Designing a minibinder against a ubiquinol-cytochrome c reductase iron-sulfur subunit

The target is the ubiquinol-cytochrome c reductase iron-sulfur subunit from Flavobacteriaceae.

Target sequence: MLRVSKGEFQQVKGEKQIERDFVVIQSHSMRYPIGIFKTQNSDYLASLMQCTHRGCELNIGGGIFNCPCHGSEFDPSGRVLEGLAEENLKSFEITADNENIYVHVS

Starting binder sequence: DDFDDDFDFDDDDDNEYRRRIYRKFRRLYRESKDDEIFQAFKLAVRLYKRYRDDEDKFLRRLIRRLEIFIRYSRRLRKYYRRLLREVIRIYRSQ

Predicted starting complex, target first:
């Protein structure tokens, strides 16, 4: 179980505090990062950033997951949008308290 | 700077709707000062290139993509709504 501070969604730029829509978490125990989006209902969506086409590591840009290898794209819930991938990303259960979210990577 | 060079600006009628989309993205990028709008524009260009020969499909897929951005982006939703309205107007005029 990975513990992630909710403060990871906060970014300070000079005197301003800006809330991010997502964070990327890398654990030394995992081969791929986990992308975590915060939704408008303050729910969280966690997906493994491994492309389901051929296993390339994804990035996040323009509010979606992008595969640099063959152009697959996935929405914040991990559902396939475009490209050669035919399966959704691996998703993880999330629980939360007031200060942290917990990604159940089992 | 190189924002202007990502669409093909041929002198035909198809070029006009692409210029409208481009100008709207550029305006919203300048207003928001947020690089995620530029990243969204790059995705739109990629989508255009994928469906270059099918304007109807390109516009339908762009609309779907903007609906996803609106659903999942709390911070930039107002900008994506403005962009979606413009793309829908273009689509209906085609």
């Amino acid at each position: 179980m990975l513990r992630v501070s909710k403060g990871e969604f906060q970014q300070v730029k000079g005197e301003k505090q800006i809330e991010r829509d997502f964070v990327v978490i890398q654990s030394h125990s995992m081969r791929y990062p986990i992308g975590i989006f915060k939704t408008q209902n303050s729910d969280y969506l966690a997906s493994l950033m491994q492309c389901t086409h051929r296993g390339c590591e994804l990035n996040i840009g323009g509010g979606i997951f992008n595969c640099p290898c063959h152009g697959s794209e996935f929405d914040p819930s991990g559902r396939v949008l475009e490209g050669l991938a035919e399966e959704n990303l691996k998703s993880f259960e999330i629980t939360a308290d007031n200060e942290n979210i917990y990604v159940h990577v089992s | 700077d190189d924002f202007d060079d990502d669409f093909d600006f041929d002198d035909d009628d198809d070029n006009e709707y692409r210029r409208r989309i481009y100008r709207k993205f550029r305006r919203l990028y300048r207003e928001s000062k947020d690089d995620e709008i530029f990243q969204a524009f790059k995705l739109a260009v990629r989508l255009y290139k994928r469906y270059r020969d099918d304007e109807d499909k390109f516009l339908r897929r762009l609309i779907r993509r903007l609906e996803i951005f609106i659903r999942y982006s709390r911070r930039l939703r107002k900008y994506y709504r403005r962009l979606l309205r413009e793309v829908i107007r273009i689509y209906r005029s085609q």

All structures here are computer models, and the effects on binding are predicted from them, not measured.

1. Changing the starting binder by p.Phe69Arg/p.Ser73Arg is predicted to impair binding greatly. Binder Phe69, in helix 3, lies against target Gly62 and Ile64, whereas arginine reaches only Gly62. In the following loop, Arg73 turns a hydrogen bond to target Asp21 into a salt bridge, but binder Glu36 and Gln39 lose their hold on target Gly61 to Gly63. In this setting the losses seem to outweigh the new charge pair.

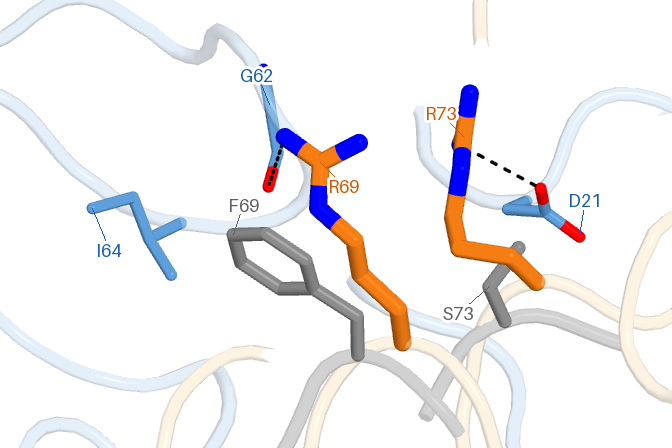
The changes p.Phe69Arg/p.Ser73Arg, with old side chains in gray, new ones in orange, and target Asp21, Gly62 and Ile64 in blue. In every panel, a dashed line is a polar contact in that particular model; only those that persist from model to model count as bonds in the text.

2. With p.Ile68His/p.Tyr72Arg, predicted affinity is far lower. In the parent, the best design so far, Ile68 rests on target Asp75 and Leu81, and Tyr72 on target Thr39, Leu45 and Pro76. The variant cannot be placed reliably on the target. More polar side chains may suit this partly nonpolar surface poorly.

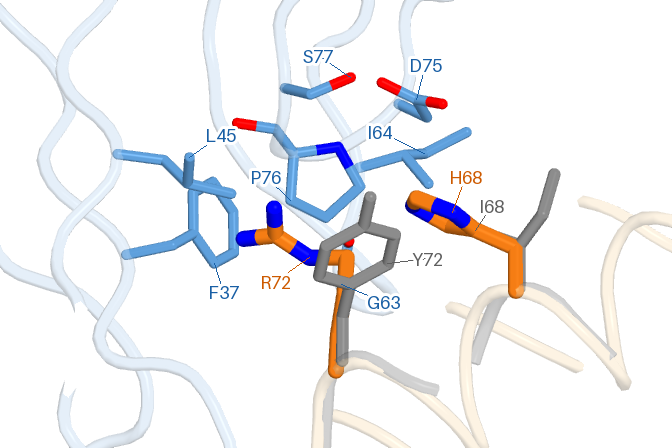
The p.Ile68His/p.Tyr72Arg variant laid onto the parent's pose, near target Leu45, Asp75 and Pro76.

3. The predicted effect of p.Arg65Ala/p.Tyr72Met is strongly negative, and no dependable binding mode emerges. Alanine cannot reproduce the salt bridges from binder Arg65 to target Glu73 and Glu82, and methionine lacks the broad ring of binder Tyr72. Either loss could be responsible.

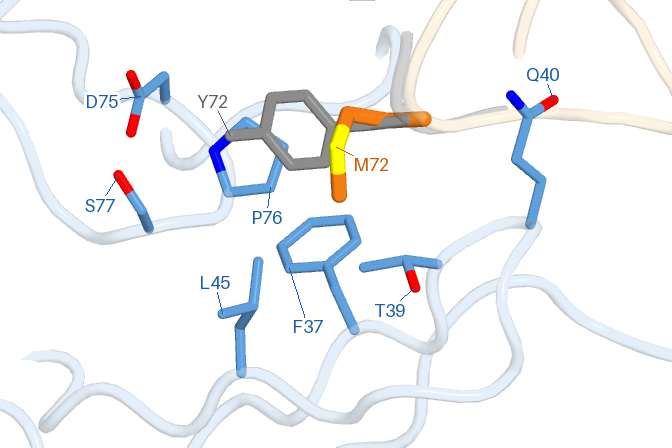
The p.Tyr72Met change beside target Thr39, Leu45 and Pro76.

4. The change p.Lys49Arg leaves predicted affinity about the same. Neither side chain makes lasting contact with the target from this helix 2 position, and the charge is conserved. The parent keeps Lys49.

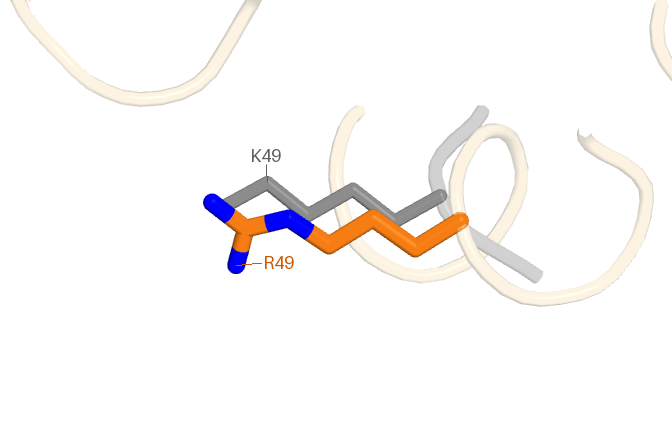
The p.Lys49Arg change, with no target residue near enough to draw.

5. Together, p.Arg50Ala/p.Tyr51Lys are predicted to impair binding severely. In the parent's helix 2, Arg50 pairs with target Glu82 and hydrogen-bonds to the backbone of target Gly71, while Tyr51 hydrogen-bonds to the same glutamate. The variant's placement is uncertain, but a new lysine apparently cannot replace this network.

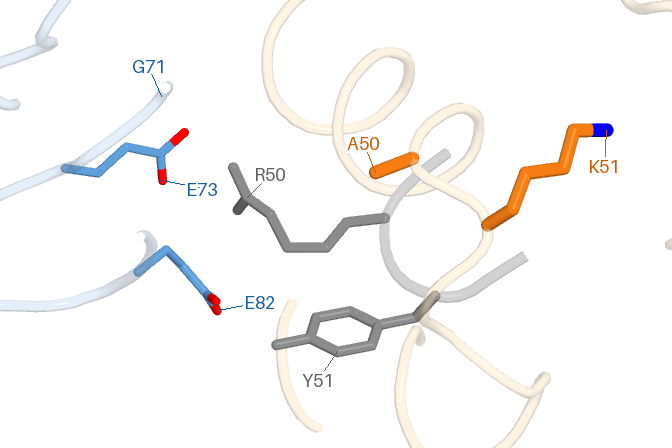
The p.Arg50Ala/p.Tyr51Lys variant overlaid on the parent's pose, with target Gly71, Glu73 and Glu82.

6. Predicted affinity is much lower for p.Ile68Tyr, and the model settles on no trustworthy complex. Because this change stands alone, it shows that binder position 68 is sensitive. The space beside target Asp75 and Leu81 probably fits isoleucine but not a large aromatic ring.

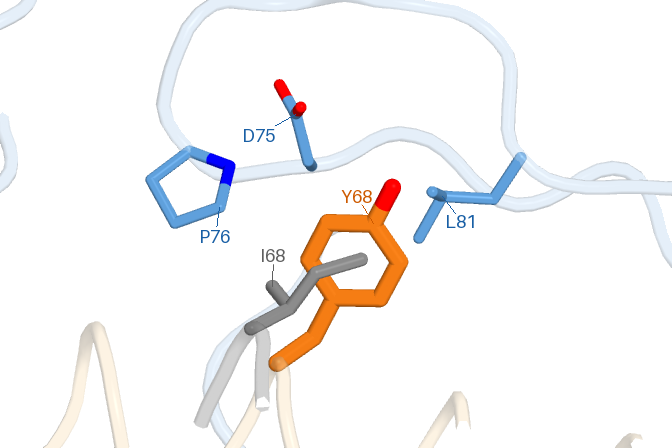
The p.Ile68Tyr change next to target Asp75, Pro76 and Leu81.

7. For p.Leu43Tyr/p.Arg75Tyr, the predicted effect is strongly negative. Binder Leu43, in helix 2, sits against target Gly62 and Ile64, while binder loop residue Arg75 only grazes target Ile18, Glu19 and Asp21. Crowding at position 43 is plausible, though two changes and no reliable structure leave the cause open.

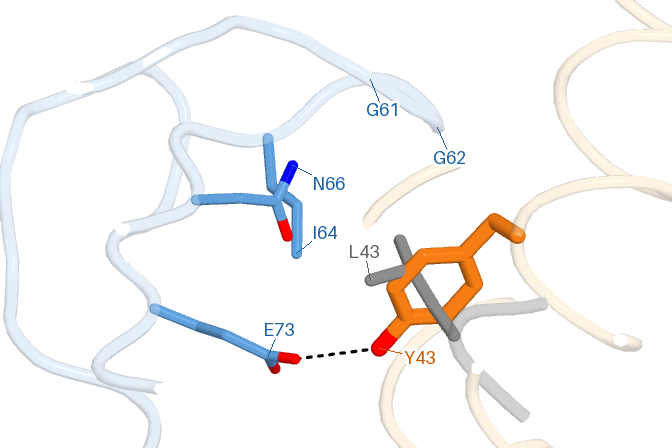
The p.Leu43Tyr change among target Gly62, Ile64 and Asn66.

8. The pair p.Ala40Val/p.Arg74Phe is predicted to impair binding. Binder Val40 makes fuller contact with target Gly62 from helix 2. In the binder's loop, Phe74 lies against target Lys38 and Thr39, but gives up arginine's salt bridge to target Glu19 and a backbone hydrogen bond to target Asp21. The added packing may not repay those polar contacts.

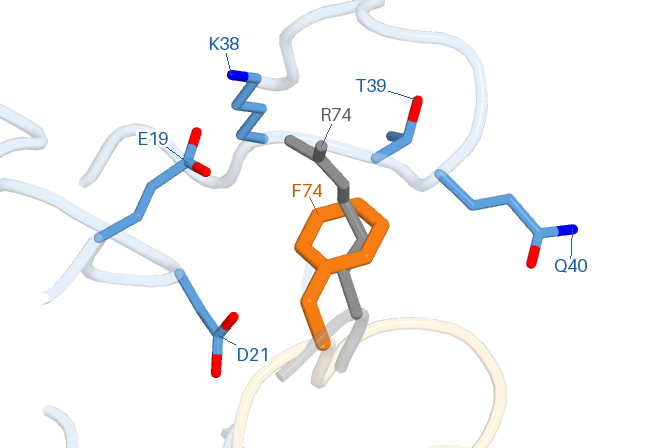
The p.Arg74Phe change with target Glu19, Asp21, Lys38, Thr39 and Gln40.

9. With p.Leu47Ile, predicted affinity is lower. Leucine reaches from helix 2 to target Glu82, whereas isoleucine, which branches nearer the backbone, makes no steady contact. Binder Arg65 also leaves target Ile64, although binder Arg50 and Ser73 gain contacts. Leucine and isoleucine are isomers, so shape is the likely issue.

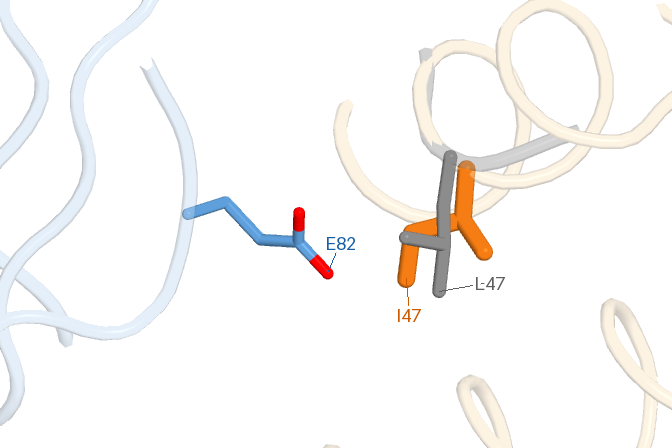
The p.Leu47Ile change beside target Glu82.

10. The predicted effect of p.Leu47His/p.Arg61Ala is negative. Both binder positions let go of target Glu82, removing leucine's packing and a salt bridge from helix 3. The binder shifts: its Arg64 takes up that glutamate, but its Glu36 approaches the like charge of target Asp21, and contacts with target Gly61 and Gly62 are lost.

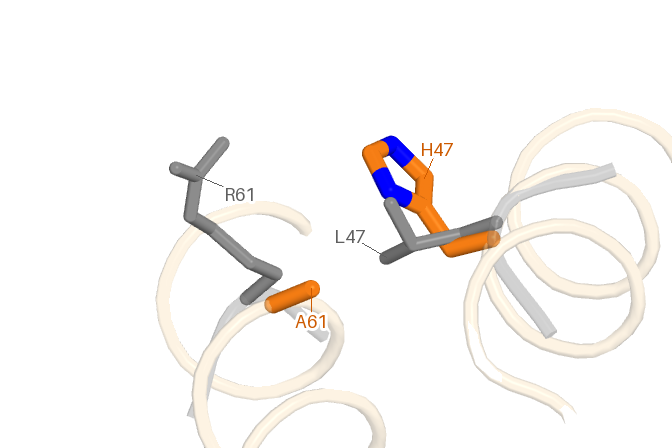
The changes p.Leu47His/p.Arg61Ala, with the parent laid onto the new pose and no target residue close enough to show.

11. Introducing p.Arg50Ile/p.Ile68Met is predicted to impair binding greatly, leaving no well-defined complex. Isoleucine cannot make the polar bonds from binder Arg50 to target Gly71 and Glu82, and the longer methionine may fit badly near target Leu81. The starting design is still the parent.

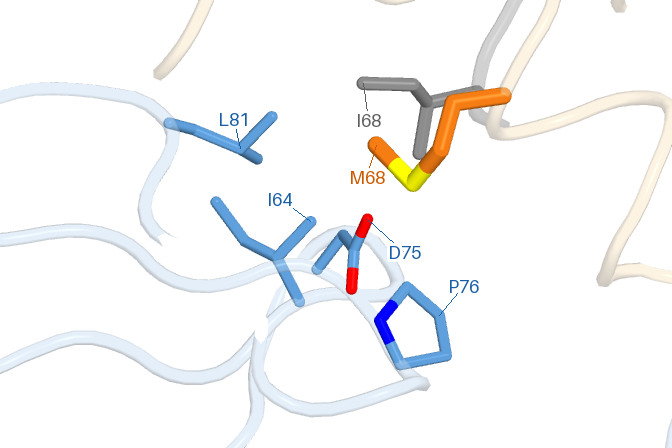
The p.Ile68Met change near target Ile64, Asp75, Pro76 and Leu81.

12. The pair p.Ile68Val/p.Ser73Arg is predicted to improve binding. The smaller Val68 only brushes target Asp75, Pro76 and Leu81. Binder Arg73 forms a salt bridge with target Asp21 and extends along target Phe37 and Gly63, while binder Glu36 trades hydrogen bonds for packing against target Gly62. Arg73 also appears in round 1, so its value seems to depend on its neighbors; perhaps valine lets it settle. Both changes pass into the new parent.

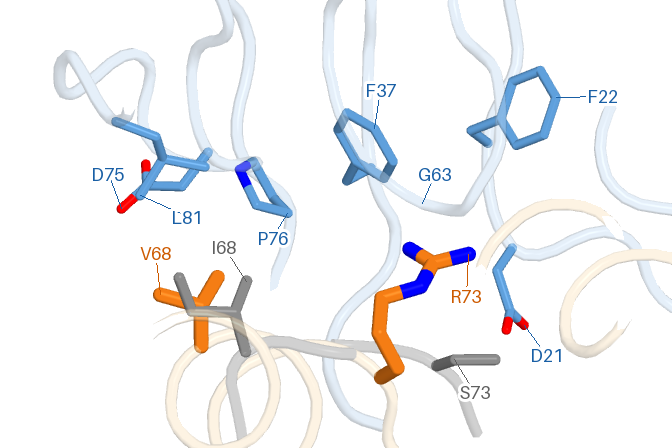
The changes p.Ile68Val/p.Ser73Arg with target Asp21, Phe37, Gly63, Asp75 and Leu81.

13. Predicted affinity is far lower after p.Leu47Val/p.Arg73Pro, and the variant has no reliable placement. Proline cannot pair with target Asp21 and may distort the binder's loop. Valine, like isoleucine in round 9, may fall short of target Glu82.

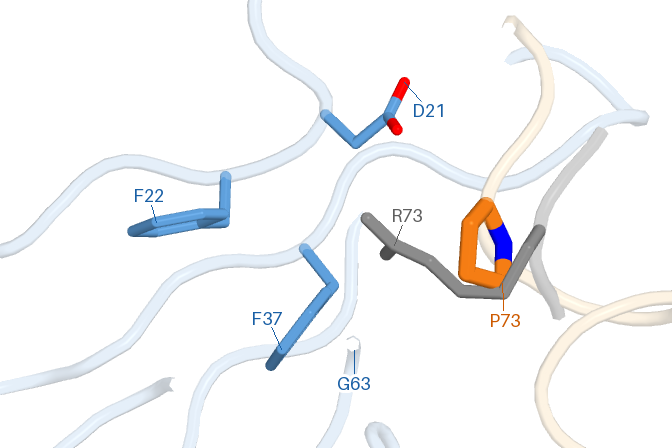
The p.Arg73Pro change beside target Asp21, Phe22, Phe37 and Gly63.

14. The changes p.Arg65Gln/p.Tyr72Trp have a strongly negative predicted effect. Glutamine removes the charge that pairs with target Glu73. Tryptophan is bulkier than binder Tyr72 and lacks its hydroxyl, so the parent's hydrogen bond to target Ser77 may be lost. Without a credible model of the complex, neither change can be singled out.

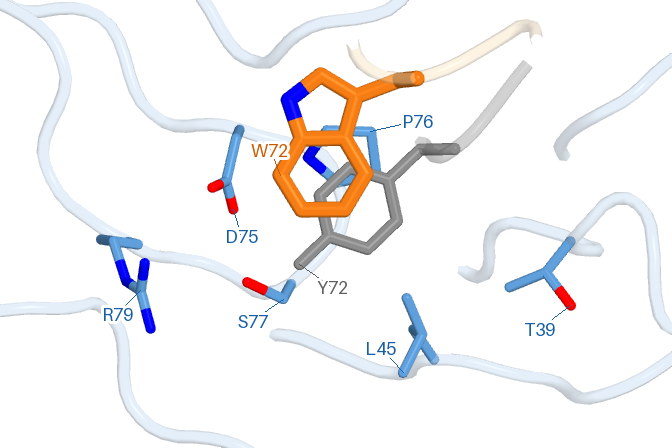
The p.Tyr72Trp change among target Thr39, Leu45, Pro76 and Ser77.

15. With p.Arg46Lys/p.Arg65His, predicted affinity is higher. In helix 2, Lys46 keeps the salt bridge to target Glu73 and exchanges a hydrogen bond with target Asn66 for one to the backbone of target Gly71. Binder His65 still touches target Leu81, and meets Glu73 through a hydrogen bond in place of a salt bridge. Binder Arg64 newly engages target Leu81 and Glu82. The gain may come from this rearranged polar network, and both changes are carried forward.

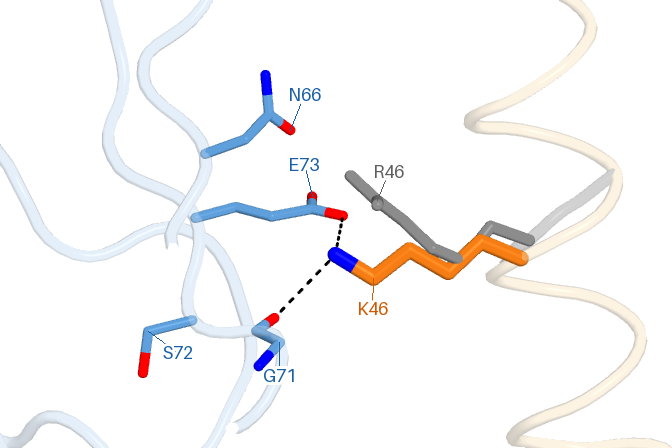
The p.Arg46Lys change with target Asn66, Gly71, Ser72 and Glu73.

16. On its own, p.Phe69Arg has a positive predicted effect and joins the parent. The binder gives up the ring's contact with target Ile64 for a hydrogen bond to the backbone of target Gly62, which has no side chain to shield it. Binder Arg61 and His65 add bonds to target Leu81 and Glu82, respectively, as binder Arg64 withdraws. In round 1, Arg69 makes no such backbone bond, suggesting that the intervening changes help position it.

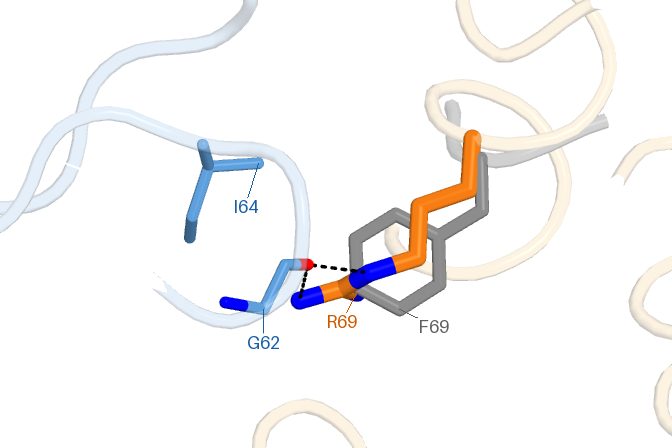
The p.Phe69Arg change next to target Gly62 and Ile64.

17. The combination p.Leu47Pro/p.Arg74Tyr is predicted to impair binding severely. Binder Tyr74 hydrogen-bonds to target Glu19 and rests on target Thr39 and Gln40, where the parent's arginine makes only glancing contact. However, Pro47 loses target Glu82, and binder Gln39 and Lys46 lose hydrogen bonds to the target's backbone. Proline probably disturbs helix 2, which carries all three.

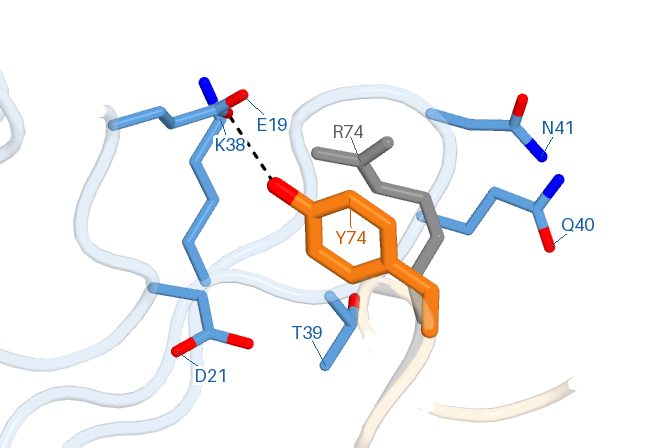
The p.Arg74Tyr change near target Glu19, Thr39 and Gln40.

18. Predicted affinity is essentially unchanged by p.Ala40Val/p.Lys46Ala, so the parent stays. Binder Ala46 drops the contacts with target Gly71 and Glu73, and binder Arg50 loses its salt bridge to target Glu82. Meanwhile, binder Val40 and Arg69 gain packing against target Gly62 and Ile64, respectively. Either these effects cancel, or Lys46 matters less than its contacts suggest.

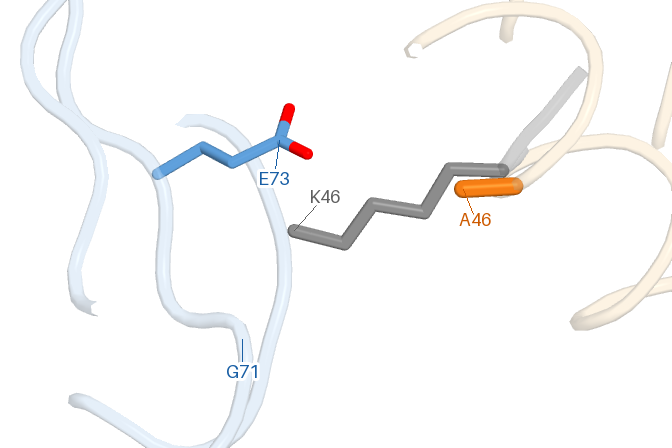
The p.Lys46Ala change beside target Gly71 and Glu73.

19. For p.His65Phe/p.Tyr80Asn, predicted affinity is much lower, with no dependable bound arrangement. Phenylalanine keeps a ring but cannot make histidine's hydrogen bond to target Glu82. Binder Tyr80, in helix 4, only skims target Gly62, though replacing it could affect the binder's own fold. Neither change is kept.

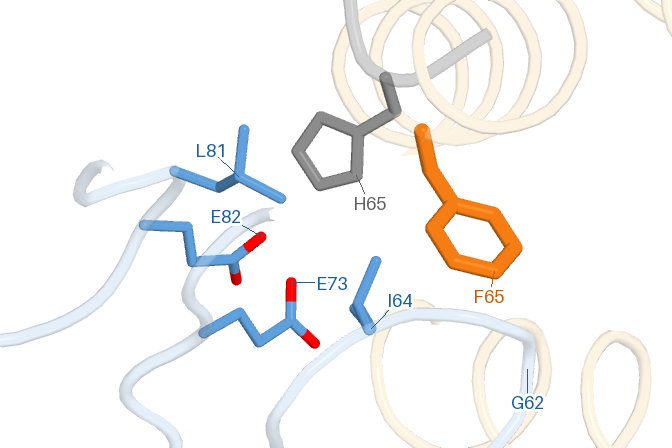
The p.His65Phe change with target Ile64, Glu73, Leu81 and Glu82.

The best design overall comes from round 16. It carries p.Arg46Lys/p.Arg65His/p.Ile68Val/p.Phe69Arg/p.Ser73Arg, its interface is modelled with confidence, and its predicted affinity is far higher than that of the starting binder.

Final binder sequence: DDFDDDFDFDDDDDNEYRRRIYRKFRRLYRESKDDEIFQAFKLAVKLYKRYRDDEDKFLRRLIRHLEVRIRYRRRLRKYYRRLLREVIRIYRSQ

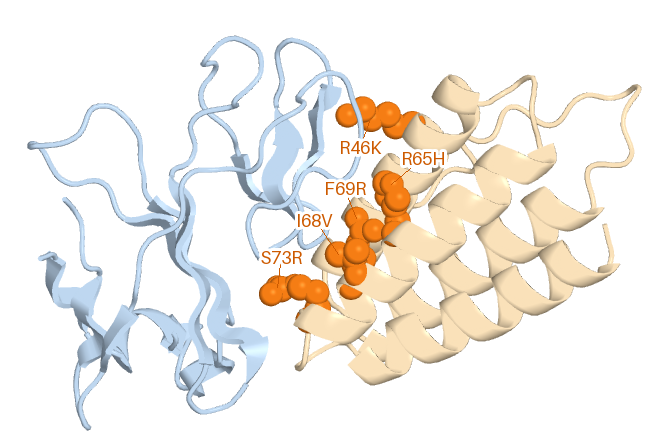
The final complex, with the target in pale blue, the binder in pale orange, and side chains that differ from the start as orange spheres.

The predictions favor a binder that meets this target's acidic residues with positive charges and hydrogen-bond donors. Binder Arg50, Tyr51, Arg61 and His65 surround target Glu82, while binder Arg73 and Arg75 pair with target Asp21. Binder Lys46 pairs with target Glu73, though it appears more dispensable. Arginine at binder position 69 suits the backbone of target Gly62, but is favored only in the background containing Lys46, His65 and Val68.

For packing, the models favor leucine at binder positions 43 and 47, a small aliphatic side chain at 68, and tyrosine at 72 against target Thr39, Leu45 and Pro76. The clearest things to avoid are a bulky ring at binder position 68 and branching near the backbone at 47. Paired changes also argue, less directly, against proline at the interface, replacing binder Tyr72, or stripping away the polar partners of target Glu82.